User: What is the target, and where does the binder sit?

Reply: It is a SnoaL-like domain-containing protein from Cercospora, possibly a single domain of it. A helical minibinder lies against its first helix and a neighboring strand. No binder here has been made or tested; all structures and binding effects are predictions.

User: The target sequence is: MTNPIDEITQRWERDVQEIKTAVDRMIDAMNKDTFTLDNPQVYETHDIKAFQATHPFWSSQKVFTFDGYIEGYHSYRGHYTEYFIRITENIVNYVDDTHADCHINYEAHNAPPGLIRPGVCVLTFHKKDGKWLCTSLATLNGMEPDDRCSKGAFCL

The starting binder is: MSRRIREELEEAERLAREAPDSSYAPLVRMLRSYFETHEVRSSEEDSLVERLREVAAKIAAAIRR

This is the structural model for those sequences.
């Protein structure tokens, strides 16, 4: 007979690991320049239709779709071809068994070459049909990225 | 919620605040929510207290790492 504490702990472990793995998969796709809609590391980790991205550098009401977000990424990476993201901390904060937020500290590298820019973002995840999918990204840093590449939905 | 369960939850919560992996705080919050919404039978109390102590020990081991 399973103790309820064991059931809760095991569910927590599975969900936290699935969410962390999803974050690692999407960042890996960005770092390998394979962040495209036909990549499983992308379409298995996002709720494409529901996805929203927001940034503090524009109006707080400006909301970008996944298409805008992915276009912004490719414009940025096309300009800074050695750009990569290192996650330095990922805290999964449960709201309930279908909703969690990831609080991520990261470093954005080589945009421009040689720069290391620390940043903070929140990824929201919802469990849909048994899978944890990212439904939003909110960038929380107070400094604008490079203007030439970053006026779109992508601001990491 | 019994005093014994509350005391063990409070210890786990304290340890979760100190832990380098702050993911433990959501775990302990889920455990508190469970005990705030479910009655514990007296026949189950000793087992549940022991399991909560094991959760606390897991967090404490993570702090020492």

Each candidate makes swaps in the parent, the best binder so far. What do R29N, L31F and L52I do?

Reply: R29 hydrogen-bonds to target N93, L31 rests on target I5 and I8, and L52 touches I5. Together the swaps are expected to leave affinity about unchanged, so the parent stays. F31 and I52 keep the same hydrophobic partners, while N29 finds no steady one, suggesting that the N93 bond is dispensable here.

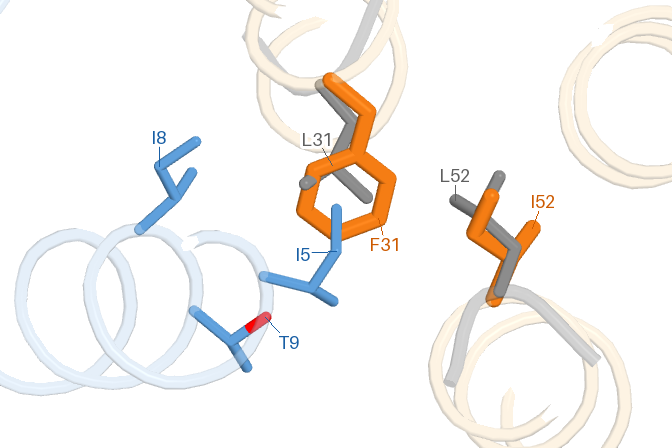
L31F and L52I near target I5, I8 and T9, with old side chains gray, new ones orange and target residues blue. Here and below, any dashes link polar atoms that lie close in one sampled model; a bond that most other predictions lack is treated as absent in the text.

User: What about M30E?

Reply: M30 lies against target I8, W12 and Y94. Little change in affinity is predicted, and methionine stays. E30 keeps I8 and forms a salt bridge with target R11, which may offset the lost aromatic contacts.

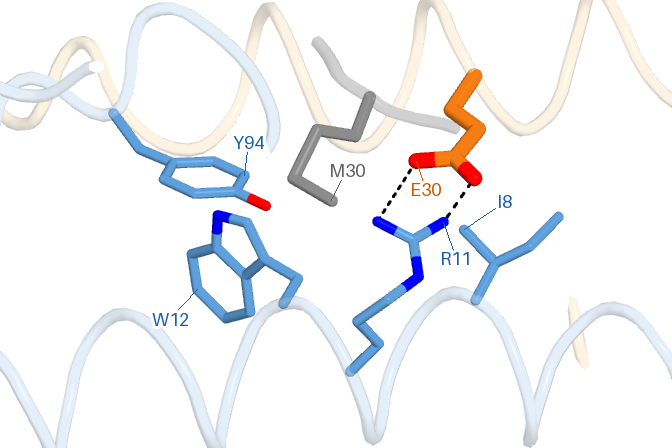
M30E with target I8, R11, W12 and Y94.

User: And M30L?

Reply: Replacing that same methionine on target I8, W12 and Y94 with leucine is expected to make no real difference to affinity, so it is not adopted. L30 retains I8 and Y94. Reaching W12 from this position appears optional.

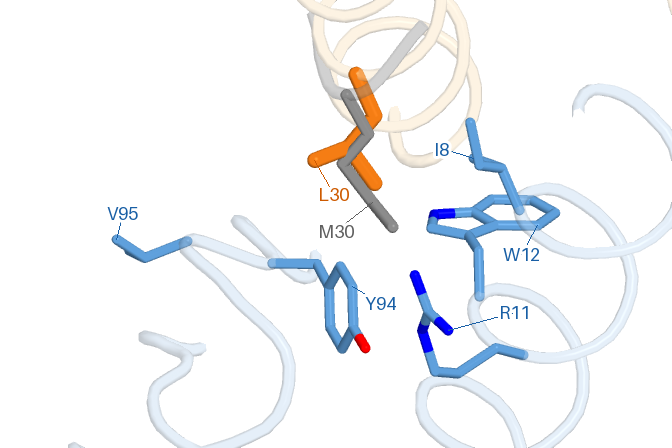
M30L with target I8, R11, W12 and Y94.

User: How do S23W, L31V and S47T fare?

Reply: S23 makes a backbone hydrogen bond to target W12, L31 covers target I5 and I8, and S47 grazes target N3. The set is expected to reduce affinity and is dropped. W23 lies against target W12, V16 and K20 but loses the hydrogen bond, V31 no longer reaches I8, and T47 still only grazes N3. Either loss could contribute.

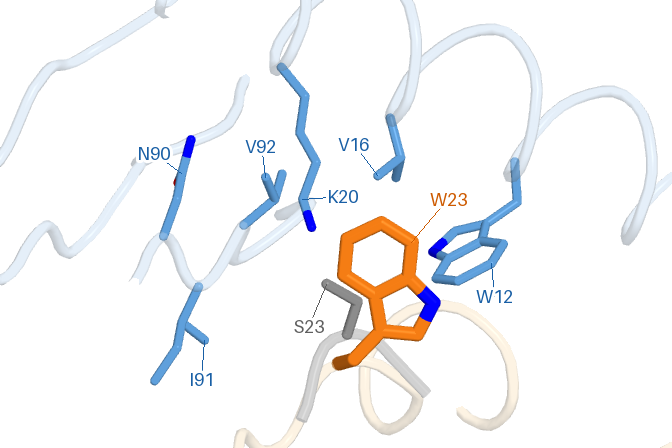
S23W with target W12, V16, K20 and V92.

User: What happens with Y24F, L31I and R51K?

Reply: Y24 leans on target W12 and L31 on target I5 and I8, while R51 touches target N3 and I5 and forms a salt bridge with D6. This candidate is expected to enhance affinity and becomes the parent. F24 keeps W12, I31 holds I5 alone in this model, and K51 preserves arginine's contacts while also packing against D6. A subtly better fit is plausible, but no single swap can take the credit.

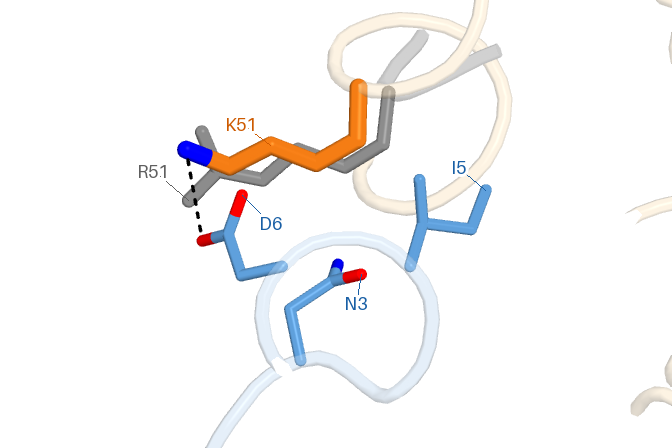
R51K with target N3, I5 and D6.

User: What of S22N, L27M and E54K?

Reply: S22 brushes target I91, L27 sits on target T9 and W12, and E54 is near the like-charged target D6. The swaps are expected to reduce affinity, so none is kept. N22 meets target N93, M27 keeps leucine's partners, and K54 has no steady contact. Binder P26 loses N93 and binder Y34 loses target I8, hinting at a shifted helix.

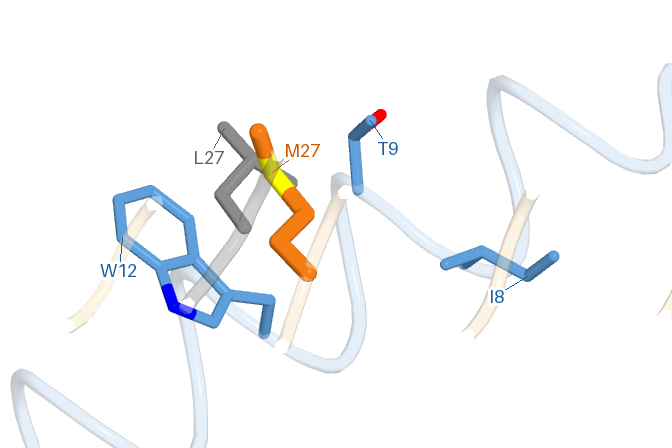
L27M with target I8, T9 and W12.

User: And E54A on its own?

Reply: This removes the negative charge near target D6. Predicted affinity holds level, and the parent keeps E54. A54 makes no lasting contact, so the repulsion probably costs little.

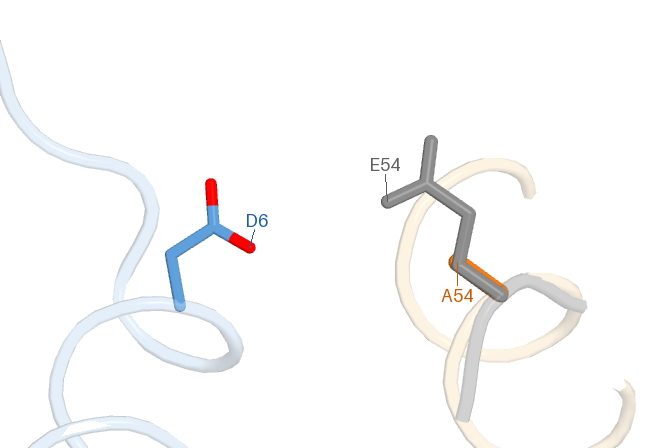
E54A with target D6.

User: What does P26G do?

Reply: P26 presses on target N93 and Y94. The swap is expected to enhance affinity and is carried forward. G26 hardly touches Y94, but binder S23 now packs against target W12 and makes a backbone-to-backbone hydrogen bond with target V92. Removing the rigid proline ring probably lets this stretch settle against the strand.

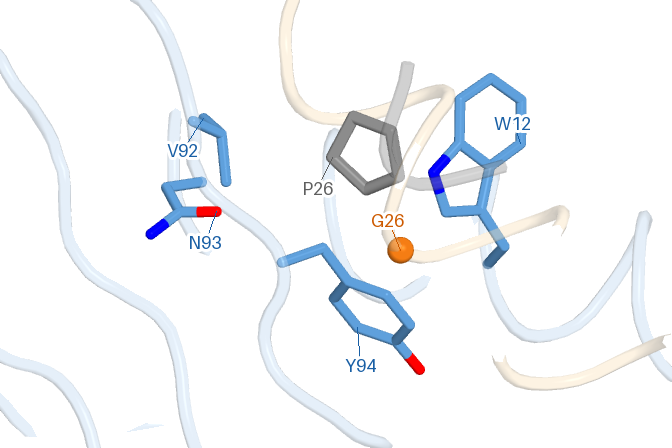
P26G with target W12, V92, N93 and Y94.

User: How about L27Y?

Reply: In this parent, L27 nestles against target I8, T9 and W12. Tyrosine is expected to reduce affinity, so leucine stays. Y27 keeps those partners and even hydrogen-bonds to T9. The contacts do not explain the decline, though the ring may fit the space poorly.

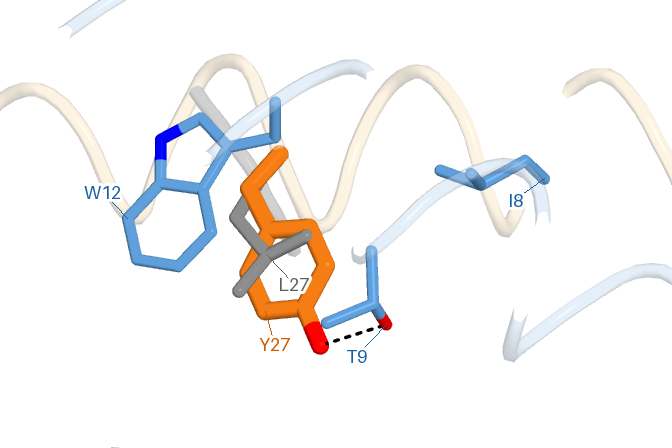
L27Y with target I8, T9 and W12.

User: And M30R?

Reply: M30 now touches target I8, Y94 and D96. The swap is expected to reduce affinity and is discarded. R30 keeps I8 and forms salt bridges with target D15 and D97, but gives up Y94 and D96. Since glutamate was tolerated in an earlier parent, the trouble may be a positive charge near target R11, rather than charge as such.

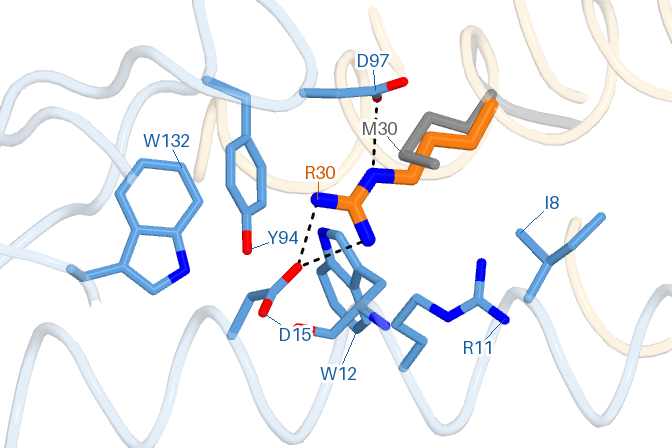
M30R with target I8, R11, D15, Y94 and D97.

User: What follows from I31F, L48D and V49I?

Reply: I31 here contacts target I5 and I8, L48 covers target P4 and I5, and V49 has no steady partner. Together the swaps are expected to reduce affinity, leaving the parent in place. F31 keeps its partners and I49 gains none. D48 trades hydrophobic packing for a hydrogen bond to target N3, and binder L52 loses I5. Less cover over P4 and I5 may be the cost.

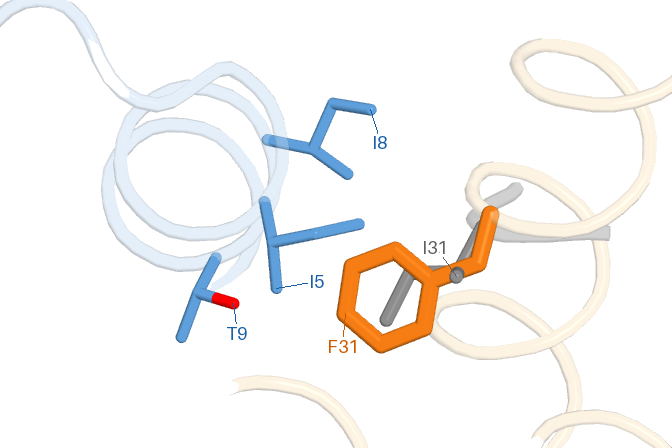
I31F with target I5, I8 and T9.

User: And I31F alongside M30I and K58Q?

Reply: I31 rests on target I5 and I8, M30 on target I8, Y94 and D96, and K58 forms a salt bridge with target E13. This combination is expected to reduce affinity and is set aside. I30 and F31 retain their partners, but neutral Q58 only skims E13. Binder L27 also loses target T9, and binder L48 loses I5. The missing salt bridge and looser packing are both plausible causes.

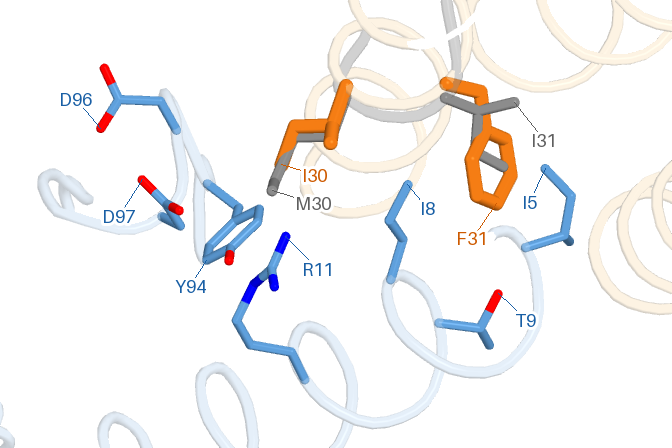
M30I and I31F with target I5, I8, Y94 and D96.

User: What about L27I?

Reply: It replaces the leucine on target I8, T9 and W12 with its isomer. This is expected to reduce affinity sharply, and L27 remains. I27 touches the same residues, so the contacts offer no explanation. Isoleucine branches closer to the backbone and, given the tyrosine result, this spot seems to demand a particular shape.

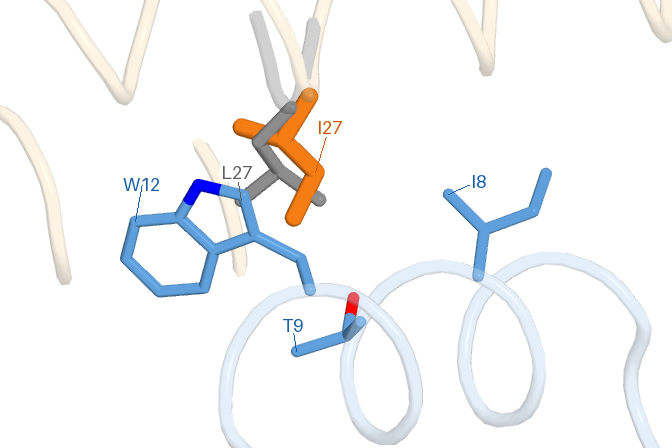
L27I with target I8, T9 and W12.

User: How do S22H, L48H and K58R fare?

Reply: S22 only brushes target I91, V92 and N93, L48 lies on target P4 and I5, and K58 pairs with target E13. The candidate is expected to enhance affinity and takes over as parent. H22 packs against I91. H48 hydrogen-bonds to target N3 while retaining P4, which aspartate did not manage. R58 keeps the salt bridge and adds packing on target W12. Any of these could help, and their shares cannot be separated.

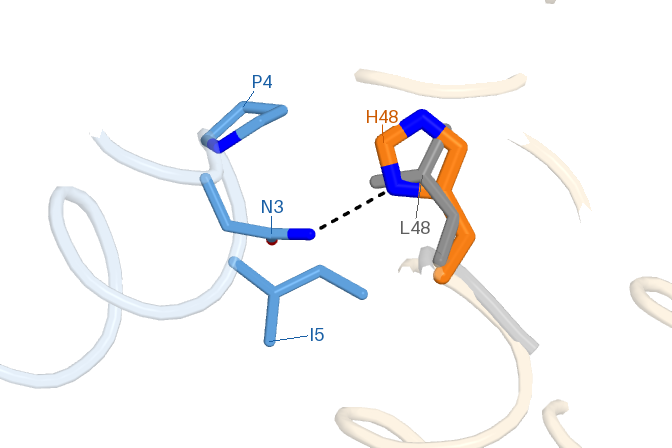
L48H with target N3, P4 and I5.

User: What does S23D do?

Reply: S23 fits against target W12, V16 and V92, with backbone hydrogen bonds to W12 and V92. Aspartate is expected to reduce affinity, so serine stays. D23 still hydrogen-bonds to both and gains a salt bridge with target K20, but stops packing on the valines. Binder H22 also loses target I91. A charged group probably suits this snug, largely hydrophobic spot poorly.

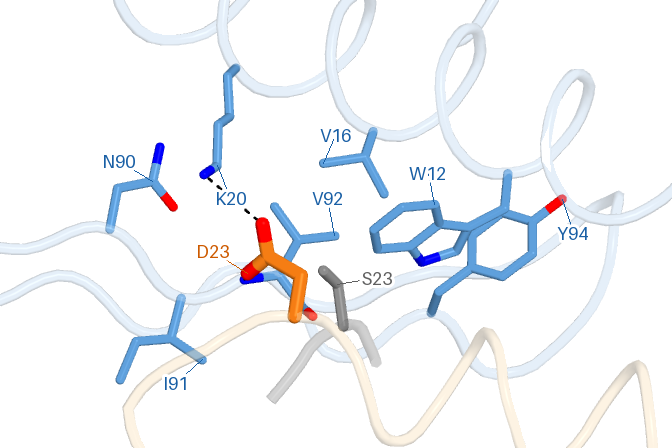
S23D with target W12, V16, K20 and V92.

User: And S23R?

Reply: Replacing that serine among target W12, V16 and V92 with arginine is expected to reduce affinity too, and the parent stands. R23 touches only target I91, the hydrogen bonds disappear, and binder R58 loses W12. The long side chain probably cannot fit where serine does.

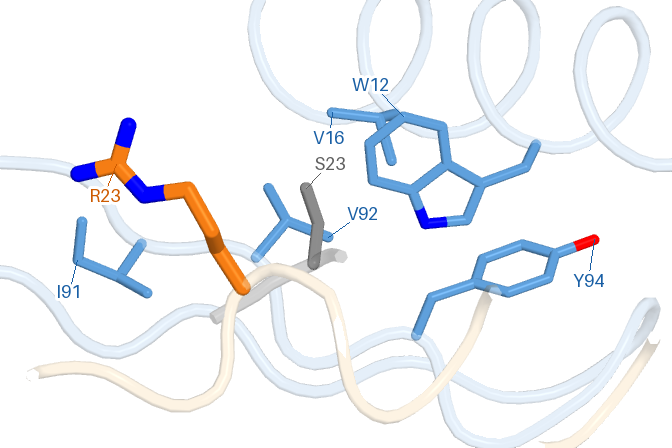
S23R with target W12, V16, I91 and V92.

User: What happens with H22P, S23N and M30L?

Reply: H22 rests on target I91, S23 bonds to target W12 and V92, and M30 now lies on target D96 and D97. The set is expected to reduce affinity and is not kept. P22 touches I91 and N93, N23 reproduces serine's contacts, and L30 meets target I8 and Y94. No obvious loss explains the result. Leucine was tolerated earlier, so proline's rigidity or asparagine's extra bulk may matter more.

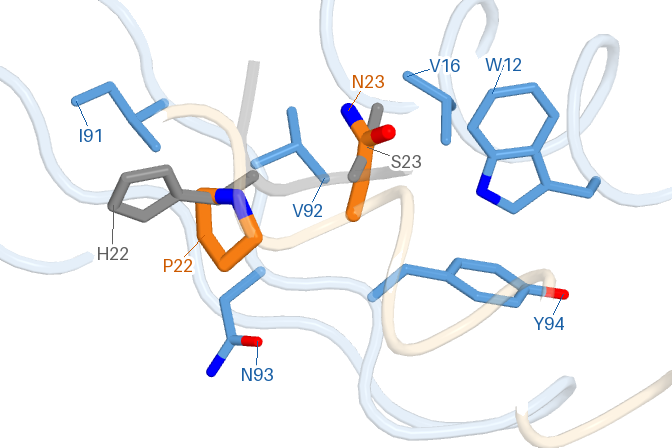
S23N and H22P with target W12, V16, I91, V92 and N93.

User: And Y34F, H48N and K51M?

Reply: Y34 covers target P4 and I8, H48 engages target N3 and P4, and K51 lies along target N3, I5 and D6, forming a salt bridge with D6. These swaps are expected to reduce affinity, so the parent is retained. F34 keeps its partners, N48 keeps the N3 hydrogen bond but loses P4, and M51 packs as lysine does without the salt bridge. Either loss might be responsible.

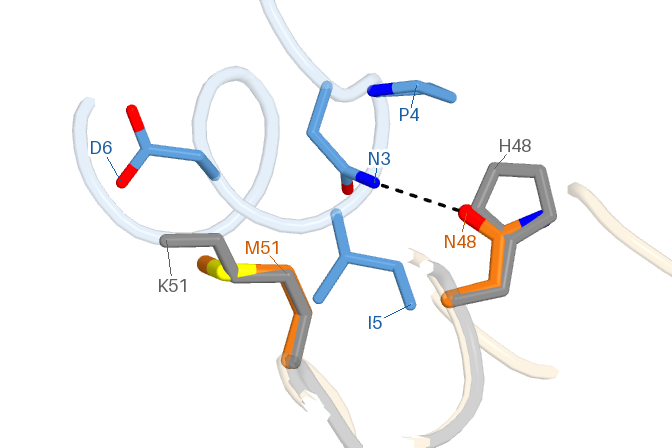
K51M and H48N with target N3, P4, I5 and D6.

User: Which design is best overall?

Reply: The one carrying S22H, Y24F, P26G, L31I, L48H, R51K and K58R. Its interface is confidently modelled, and together these swaps are expected to enhance affinity greatly over the start.

Its sequence is: MSRRIREELEEAERLAREAPDHSFAGLVRMIRSYFETHEVRSSEEDSHVEKLREVAARIAAAIRR

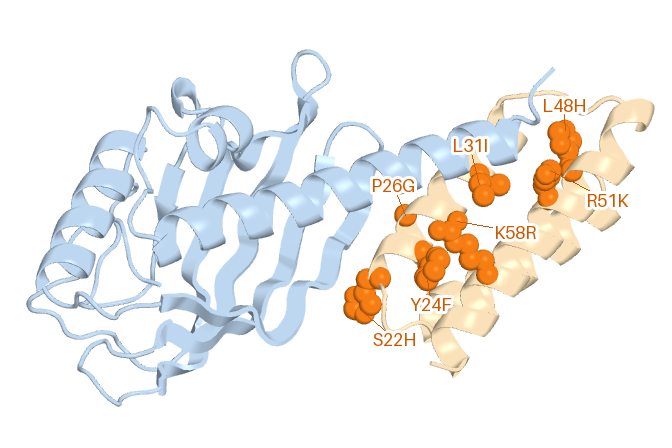
The final complex, with the target pale blue, the binder pale orange and side chains that differ from the start as orange spheres.

User: What does this target want from a binder?

Reply: The predictions favor hydrophobic cover along the target's first helix: binder F24 on W12, L27 on I8, T9 and W12, and I31, Y34, F35 and L52 around P4, I5 and I8. Beside the target's strand, they favor a small, uncharged serine at binder position 23 and glycine at 26, which together allow backbone pairing with target V92.

At the edges, they favor positive side chains at binder 51 and 58, facing target D6 and E13, and histidines at 22 and 48, against target I91 and N3/P4, though that evidence comes from combined swaps. Binder positions 30 and 54 look more forgiving.

The predictions argue against tyrosine and especially isoleucine at binder 27, bulk or charge at 23, and arginine at 30. An added salt bridge or hydrogen bond does not appear to make up for a poorer fit.